# Tuning a minibinder against bleomycin resistance protein

The target, bleomycin resistance protein: MSSTSSAAAIFPGLVPELLVTDLEASLAFWVGLCGFDVLYDRPAERFAYLQLGSAQLMLEQVGVSRNWVTGALEAPLGRGVNFQISVPAIEPVVERLAHAGWPLFMAPETTWYETGPTRSGVSQFLVQDPDGYLLRLTTPHGVRA

The starting 66-residue minibinder: SKLYEIQYKALLNMLAEFLLKAYRAGDEEGIERVKNSIRRVAKKYGRSPEEIEKAVEEVVEEVKAQ

The predicted pose of the binder on its target:
Amino acid sequence: MSSTSSAAAIFPGLVPELLVTDLEASLAFWVGLCGFDVLYDRPAERFAYLQLGSAQLMLEQVGVSRNWVTGALEAPLGRGVNFQISVPAIEPVVERLAHAGWPLFMAPETTWYETGPTRSGVSQFLVQDPDGYLLRLTTPHGVRA
Amino acid sequence: SKLYEIQYKALLNMLAEFLLKAYRAGDEEGIERVKNSIRRVAKKYGRSPEEIEKAVEEVVEEVKAQ
Repeated sequence: MSSTSSAAAIFPGLVPELLVTDLEASLAFWVGLCGFDVLYDRPAERFAYLQLGSAQLMLEQVGVSRNWVTGALEAPLGRGVNFQISVPAIEPVVERLAHAGWPLFMAPETTWYETGPTRSGVSQFLVQDPDGYLLRLTTPHGVRA
Repeated sequence: SKLYEIQYKALLNMLAEFLLKAYRAGDEEGIERVKNSIRRVAKKYGRSPEEIEKAVEEVVEEVKAQ
């Protein structure tokens, strides 16, 4: 990489901030298992800014800094929301999750569908983080198509 | 429930790995930070104050056995 991560060329138009009950547990999951990197953090605020490819999100531990809470926080958090996140390959993530004994929400699947003269595929699985936030991890295939 | 306990055990195992890394690095602040994470996780999963400290001790013992 020839440029710094802090100078990321593309800032996403939407960056969710997830309130979490324990930042270390969240980092073990999002960084250790899912493969995100910490772009930067603010340790005194118990806050981390994460990146994986073009996906960016923030984690902030409840009860330390000013939290913008819209109602009672009862697990599973993020009810009714899921985050679709592209990864280069789902298999290494599934393997790390299995090694850690972490259960999946939906087992890996690959679906193929026609896109004109070629077929496109997507492999995906669903998993909840330690607070119940639902991830849909996807890898597109067949675009080589 | 059964799923709830499975997730709890997985979290403790992941925190044990963080604790081992902190011990190997001689990172005293990191050791305390991970112990506090174990406490928060145990409390979240309904453990009493006594069970919380026992969970910390068990993870520390597991890490030292490595």

The site on the target has a largely nonpolar patch (Ala28, Leu33, Trp102, Pro103 and Pro130) and a polar, acidic one (Thr21, Asp22, Glu24 and Asp131). The binder's helix 1 covers the first and reaches target Glu24, while helix 2 faces the second.

All structures and binding outcomes here are computed, not measured. Each mutant is built from and compared with the template, the best design so far.

## F18K

Binder Phe18, on helix 1, rests against target Glu24 and Ala28. With lysine here, predicted affinity increases sharply, and the mutant becomes the template. Lys18 keeps both contacts and adds a salt bridge to Glu24. Its hydrocarbon stem probably stands in for the ring while its charged tip complements the acid.

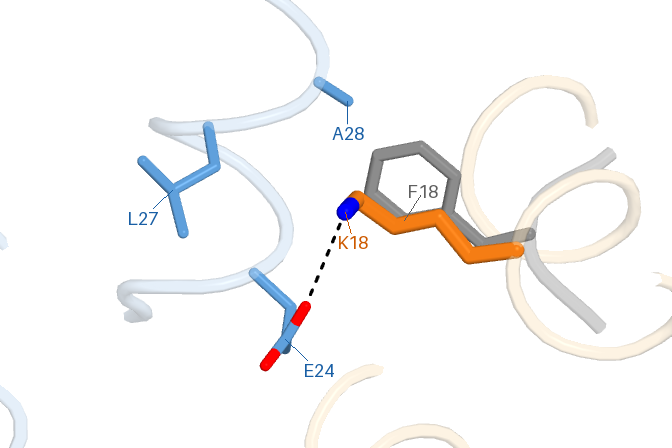
F18K beside target Glu24, Leu27 and Ala28, with the old side chain gray, the new one orange and target residues blue. The close-ups each come from a single predicted structure, whose polar contacts are dashed; only those that persist from model to model count as bonds in the text.

## V34L

Binder Val34, on helix 2, has no consistent contact with the target. Leucine is predicted to improve binding and is kept. The longer side chain reaches target Glu24, plausibly filling a gap beside it.

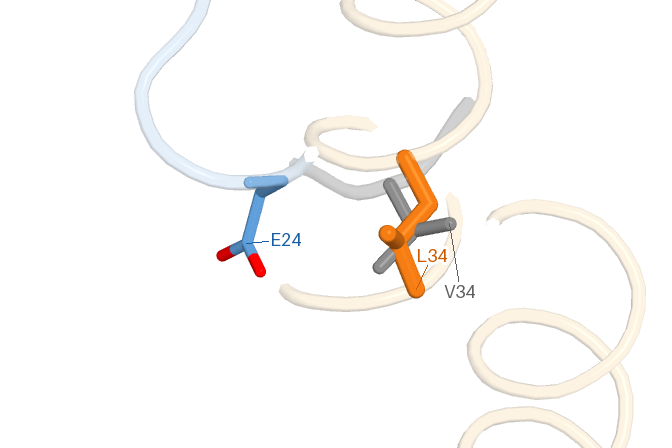
V34L next to target Glu24.

## L34A

Binder Leu34, now touching target Glu24, is trimmed to alanine. The mutant underperforms badly in silico, so leucine stays. Ala34 falls short of the target, and binder Lys18 loses its salt bridge, suggesting that leucine helps hold Glu24 in position.

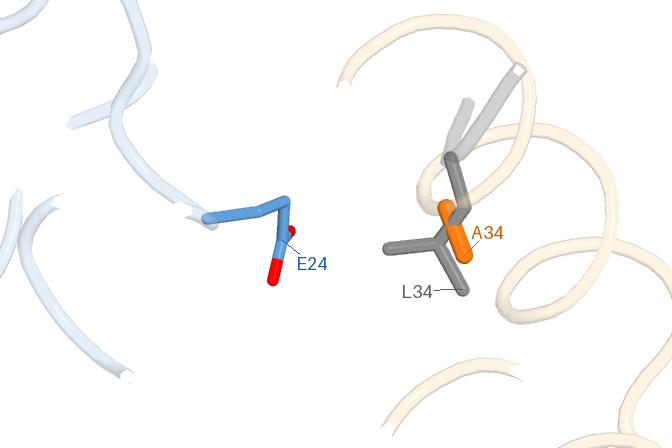
L34A next to target Glu24.

## S37N

Binder Ser37, on helix 2, hydrogen-bonds to target Asp22 and lies against Glu24. Asparagine is predicted to destabilize the complex greatly and is dropped. The binder sits differently, with Asn37 bonding to target Gln61 and the Thr21 backbone. The original arrangement may lack room for a larger residue.

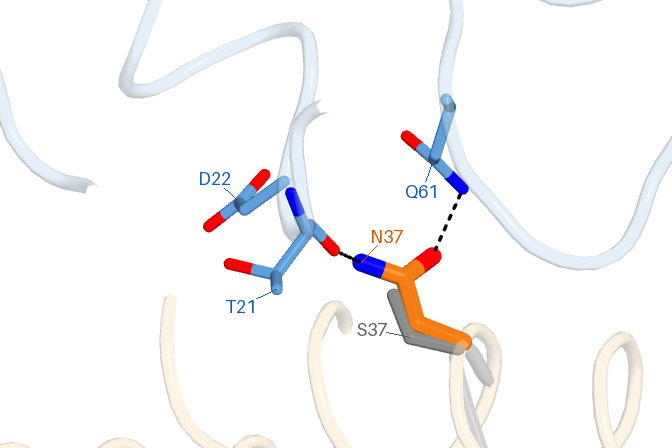
S37N with target Thr21, Asp22 and Gln61, the old binder overlaid on the new pose.

## R33A

Binder Arg33, on helix 2, touches and salt-bridges target Glu24, though it lies near the target's positive Arg46. The alanine mutant is predicted to bind far more weakly and is set aside. Ala33 makes no lasting contact, so the bridge seems worth more than any relief from repulsion.

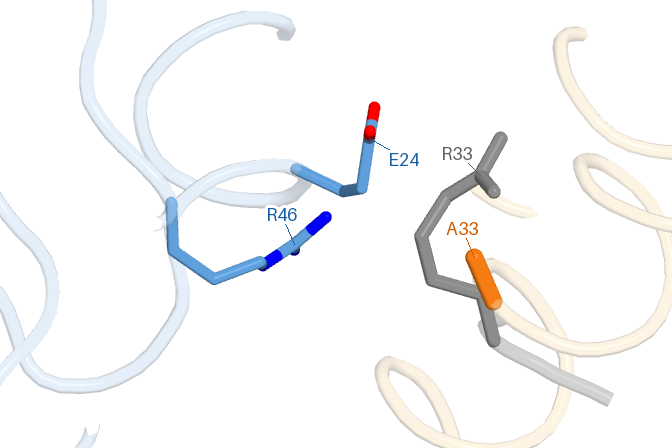
R33A with target Glu24 and Arg46.

## I6Q

Binder Ile6, on helix 1, only grazes target Gly101 and Pro103. Glutamine outperforms it in silico and joins the template. Gln6 settles against Pro103, and binder Leu11 gains contact with target Ala25. A longer, flexible side chain may reach this loop more easily.

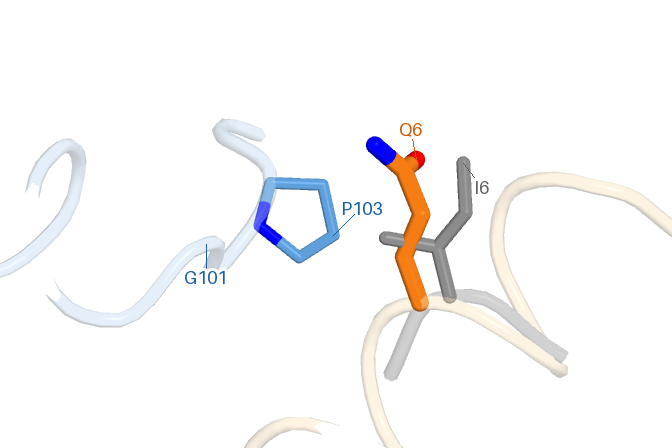
I6Q beside target Gly101 and Pro103.

## K18Y

Binder Lys18 touches target Ala28 and holds Glu24 through a salt bridge and a backbone hydrogen bond. Changing it to tyrosine is predicted to impair binding, so lysine remains. Tyr18 retains only the Ala28 contact, which points to the lost polar bonds as the cost.

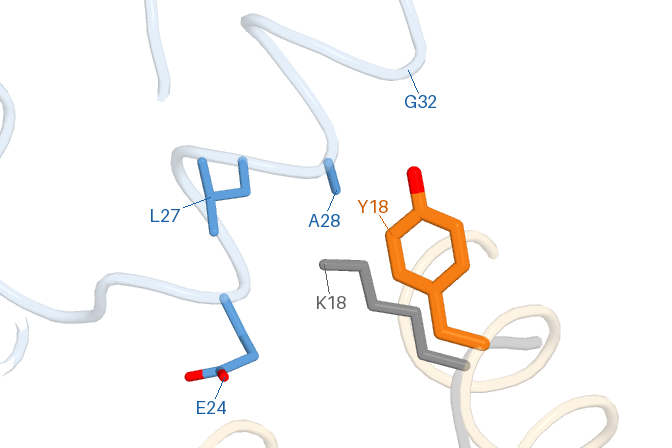
K18Y among target Glu24, Leu27, Ala28 and Gly32.

## L34Q

Glutamine replaces binder Leu34, which leans on target Glu24. Predicted affinity decreases, and the template stands. Gln34 touches and hydrogen-bonds to Glu24, but binder Lys18 loses its bond to that residue's backbone. Another polar partner may disturb the existing network.

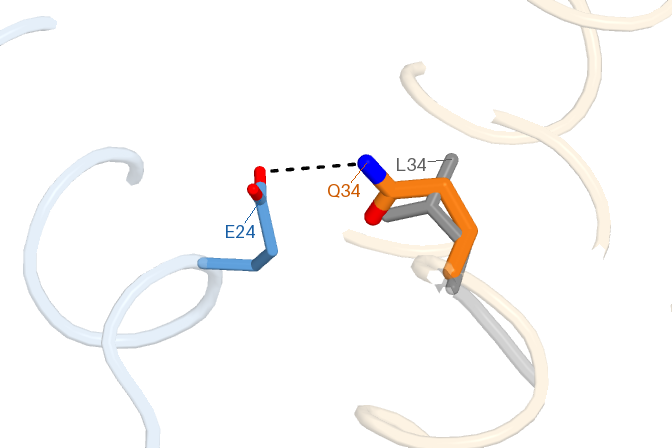
L34Q beside target Glu24.

## Q6N

Binder Gln6, lying against target Pro103, is shortened to asparagine. Predicted binding is essentially unchanged, and glutamine stays. Asn6 merely brushes target Gly101, while binder Ala10 gains target Ala100 and binder Met14 loses target Trp102. These shifts may cancel, or polarity at position 6 may matter more than reaching Pro103.

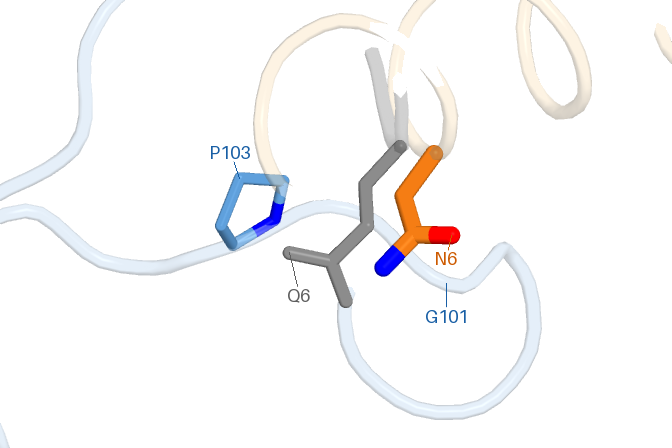
Q6N near target Gly101 and Pro103.

## Q6Y+Q7F+K18F

Three helix 1 residues turn aromatic: Gln6, on target Pro103; Gln7, on target Trp102 and Pro103; and Lys18, on target Glu24 and Ala28. The mutant heavily underperforms in silico and is discarded. Tyr6 and Phe7 keep their partners, but Phe18 touches only Ala28. Losing the bonds to Glu24 probably contributes, given the earlier results at position 18, though the other changes may share the blame.

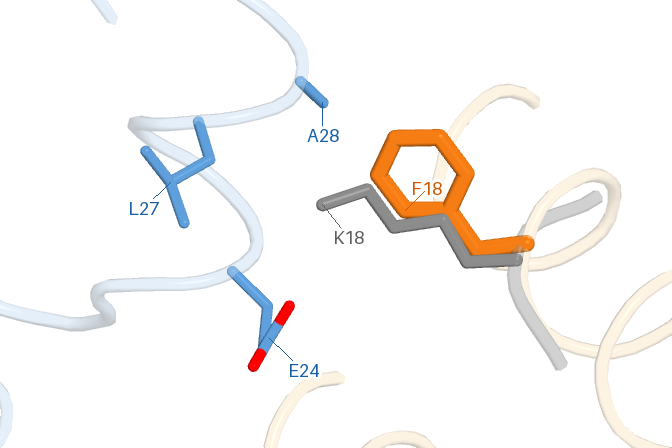
The K18F change with target Glu24, Leu27 and Ala28.

## L3A+Y4R+K44Q

On the binder, Leu3 touches target Pro103 and Tyr4 has no regular target partner. Lys44, on helix 2, hydrogen-bonds to target Thr21 and the Pro130 backbone and salt-bridges Asp131. Together, the three changes are predicted to stabilize the complex, and all carry forward.

Ala3 still meets Pro103, and Arg4 stays out of contact. Gln44 keeps the Thr21 and Pro130 contacts and trades the salt bridge for a hydrogen bond to Asp131. A neutral amide appears sufficient there, but no single change can be credited.

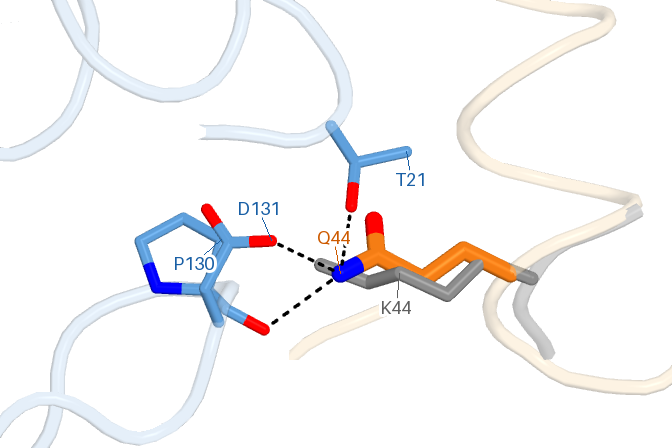
The K44Q change with target Thr21, Pro130 and Asp131.

## R33P+R40A+Q44Y

On helix 2, binder Arg33 pairs with target Glu24, binder Arg40 with target Asp22, and binder Gln44 with target Thr21, Pro130 and Asp131. Replacing all three is predicted to impair binding severely, and the template holds. The binder cannot be placed reliably. Removing two salt bridges, putting proline in a helix and adding a bulky ring could each contribute.

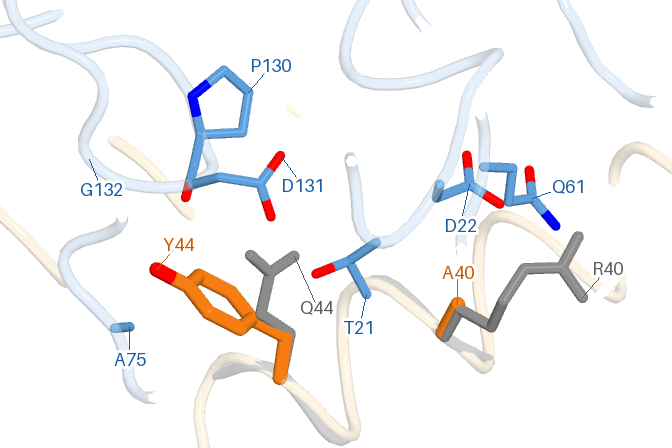
Q44Y and R40A overlaid on the earlier pose, near target Thr21, Asp22, Gln61, Pro130 and Asp131.

## R4A+L11F+R33E

Binder Arg4 has no steady partner, binder Leu11 nestles among target Ala25, Trp102 and Pro130, and binder Arg33 bridges to target Glu24. With all three changed, predicted affinity decreases steeply, so none is kept. No dependable pose emerges. Glu33 might repel Glu24 and Phe11 might overfill its space, but the effects cannot be separated.

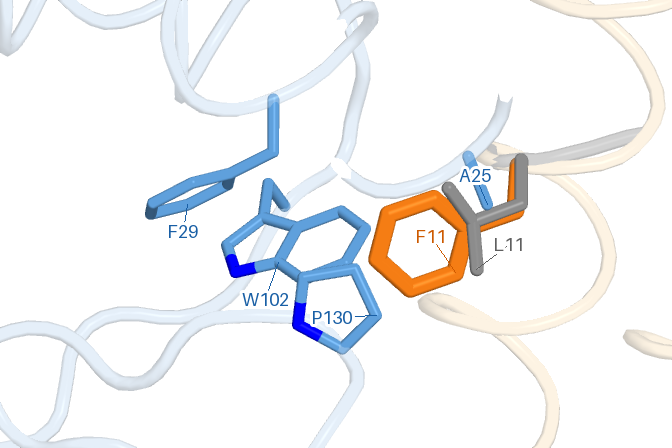
L11F overlaid on the earlier pose, with target Ala25, Phe29, Trp102 and Pro130.

## Q7L

Binder Gln7 lies across target Trp102 and Pro103. The leucine mutant is predicted to bind much more weakly and is dropped. Its position on the target is uncertain, so contacts offer no explanation. A branched, nonpolar tip may fit poorly here.

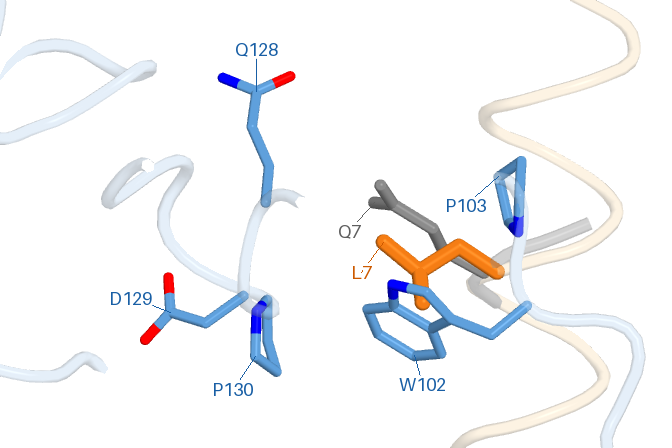
Q7L overlaid on the earlier pose, with target Trp102, Pro103, Gln128, Asp129 and Pro130.

## Q7R

The same binder Gln7, on target Trp102 and Pro103, becomes arginine. The mutant roughly matches the template in silico, and glutamine is retained. Arg7 preserves both contacts, while binder Arg40 loses its packing against target Asp22. Set beside leucine, this suggests that position 7 suits a flexible stem with a polar end.

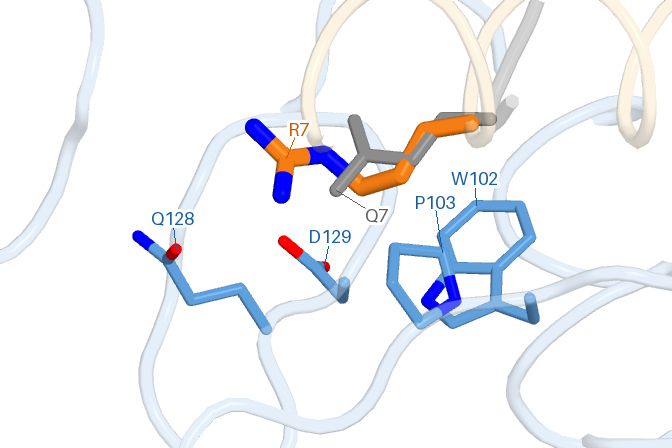
Q7R with target Trp102, Pro103, Gln128 and Asp129.

## L34R

Arginine takes the place of binder Leu34, which flanks target Glu24. The change is predicted to destabilize the complex and is not adopted. Arg34 forms a salt bridge to Glu24, but binder Arg33 loses its own and binder Lys18 loses its backbone hydrogen bond. The new charge seems to compete with its neighbors.

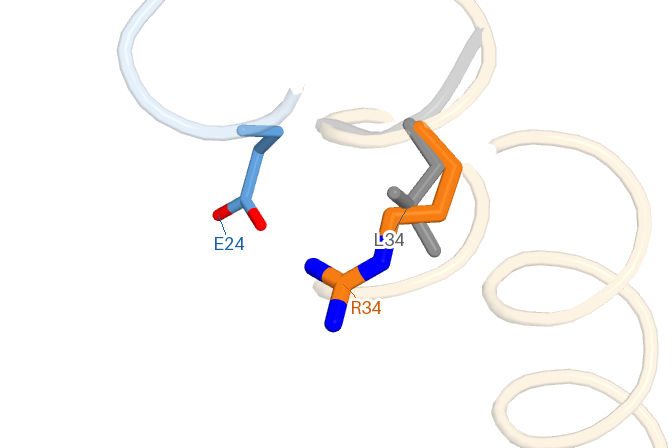
L34R beside target Glu24.

## A10Q

Binder Ala10, on helix 1, sits against target Trp102. With glutamine, predicted affinity decreases greatly, so alanine stays. The modelled complex is too uncertain to read, but the helix probably approaches the target too closely here for a long side chain.

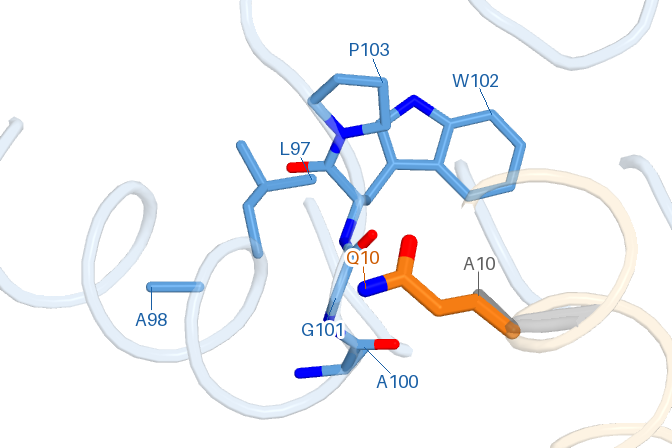
A10Q overlaid on the earlier pose, near target Ala100, Gly101, Trp102 and Pro103.

## L11A+R33K+Y45R

Binder Leu11 contacts target Ala25, Trp102 and Pro130. On helix 2, Arg33 pairs with target Glu24, and binder Tyr45 hydrogen-bonds to the target's Pro130 backbone. The triple mutant underperforms by a wide margin in silico and is set aside. It finds no convincing placement. Lost nonpolar bulk at 11 and altered reach at 33 and 45 are all possible causes.

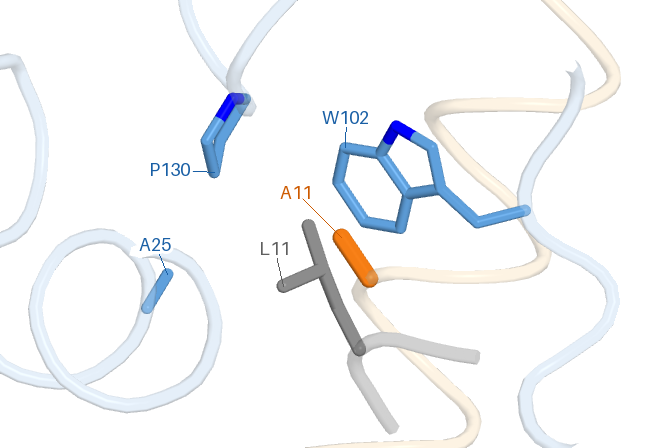
The L11A change with target Ala25, Trp102 and Pro130.

## S37R

Binder Ser37, bonded to target Asp22 and touching Glu24, becomes arginine. This is predicted to impair binding drastically, and serine remains. No trustworthy pose results, despite the acids nearby. As with asparagine, size is the likely problem.

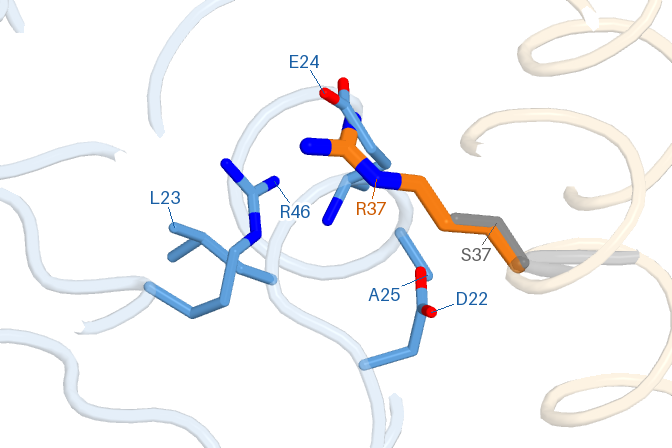
S37R overlaid on the earlier pose, with target Asp22, Leu23, Glu24, Ala25 and Arg46.

## The resulting design

The best design carries L3A+Y4R+I6Q+F18K+V34L+K44Q. Its interface is confidently modelled, and it is predicted to bind far more tightly than the start.

Its sequence: SKAREQQYKALLNMLAEKLLKAYRAGDEEGIERLKNSIRRVAKQYGRSPEEIEKAVEEVVEEVKAQ

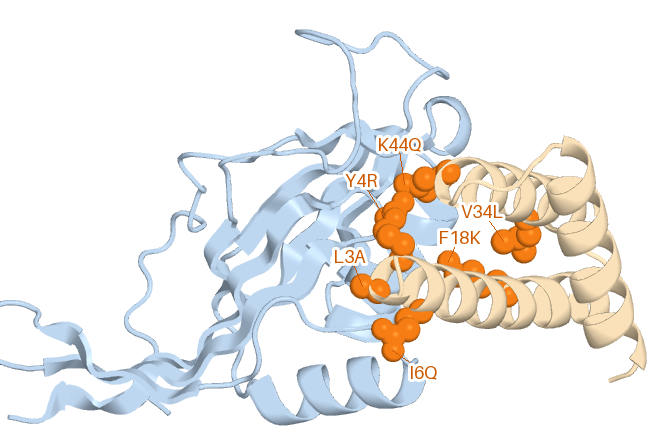
The final complex, with the target pale blue, the binder pale orange and side chains that differ from the start as orange spheres.

## What this target wants

Around target Glu24, the predictions favor binder Lys18 and Arg33 for charge, with nonpolar Leu34 alongside. Target Asp22 is met by the binder's small Ser37 and charged Arg40. Further along helix 2, Gln44 hydrogen-bonds to target Thr21, Pro130 and Asp131, and binder Tyr45 also bonds to the Pro130 backbone.

Over the nonpolar patch, the favored helix 1 has a small Ala10, with Leu11 and Met14 supplying hydrophobic contact, although neither of those two is varied alone. Polar residues suit the positions near target Pro103: glutamine or asparagine at binder position 6, and glutamine or arginine at 7.

The predictions argue against larger side chains at binder positions 10 and 37, leucine at 7, aromatics at 18, and alanine at 33 or 34. They also discourage glutamine or arginine at 34, where a new bond to target Glu24 comes with the loss of existing ones.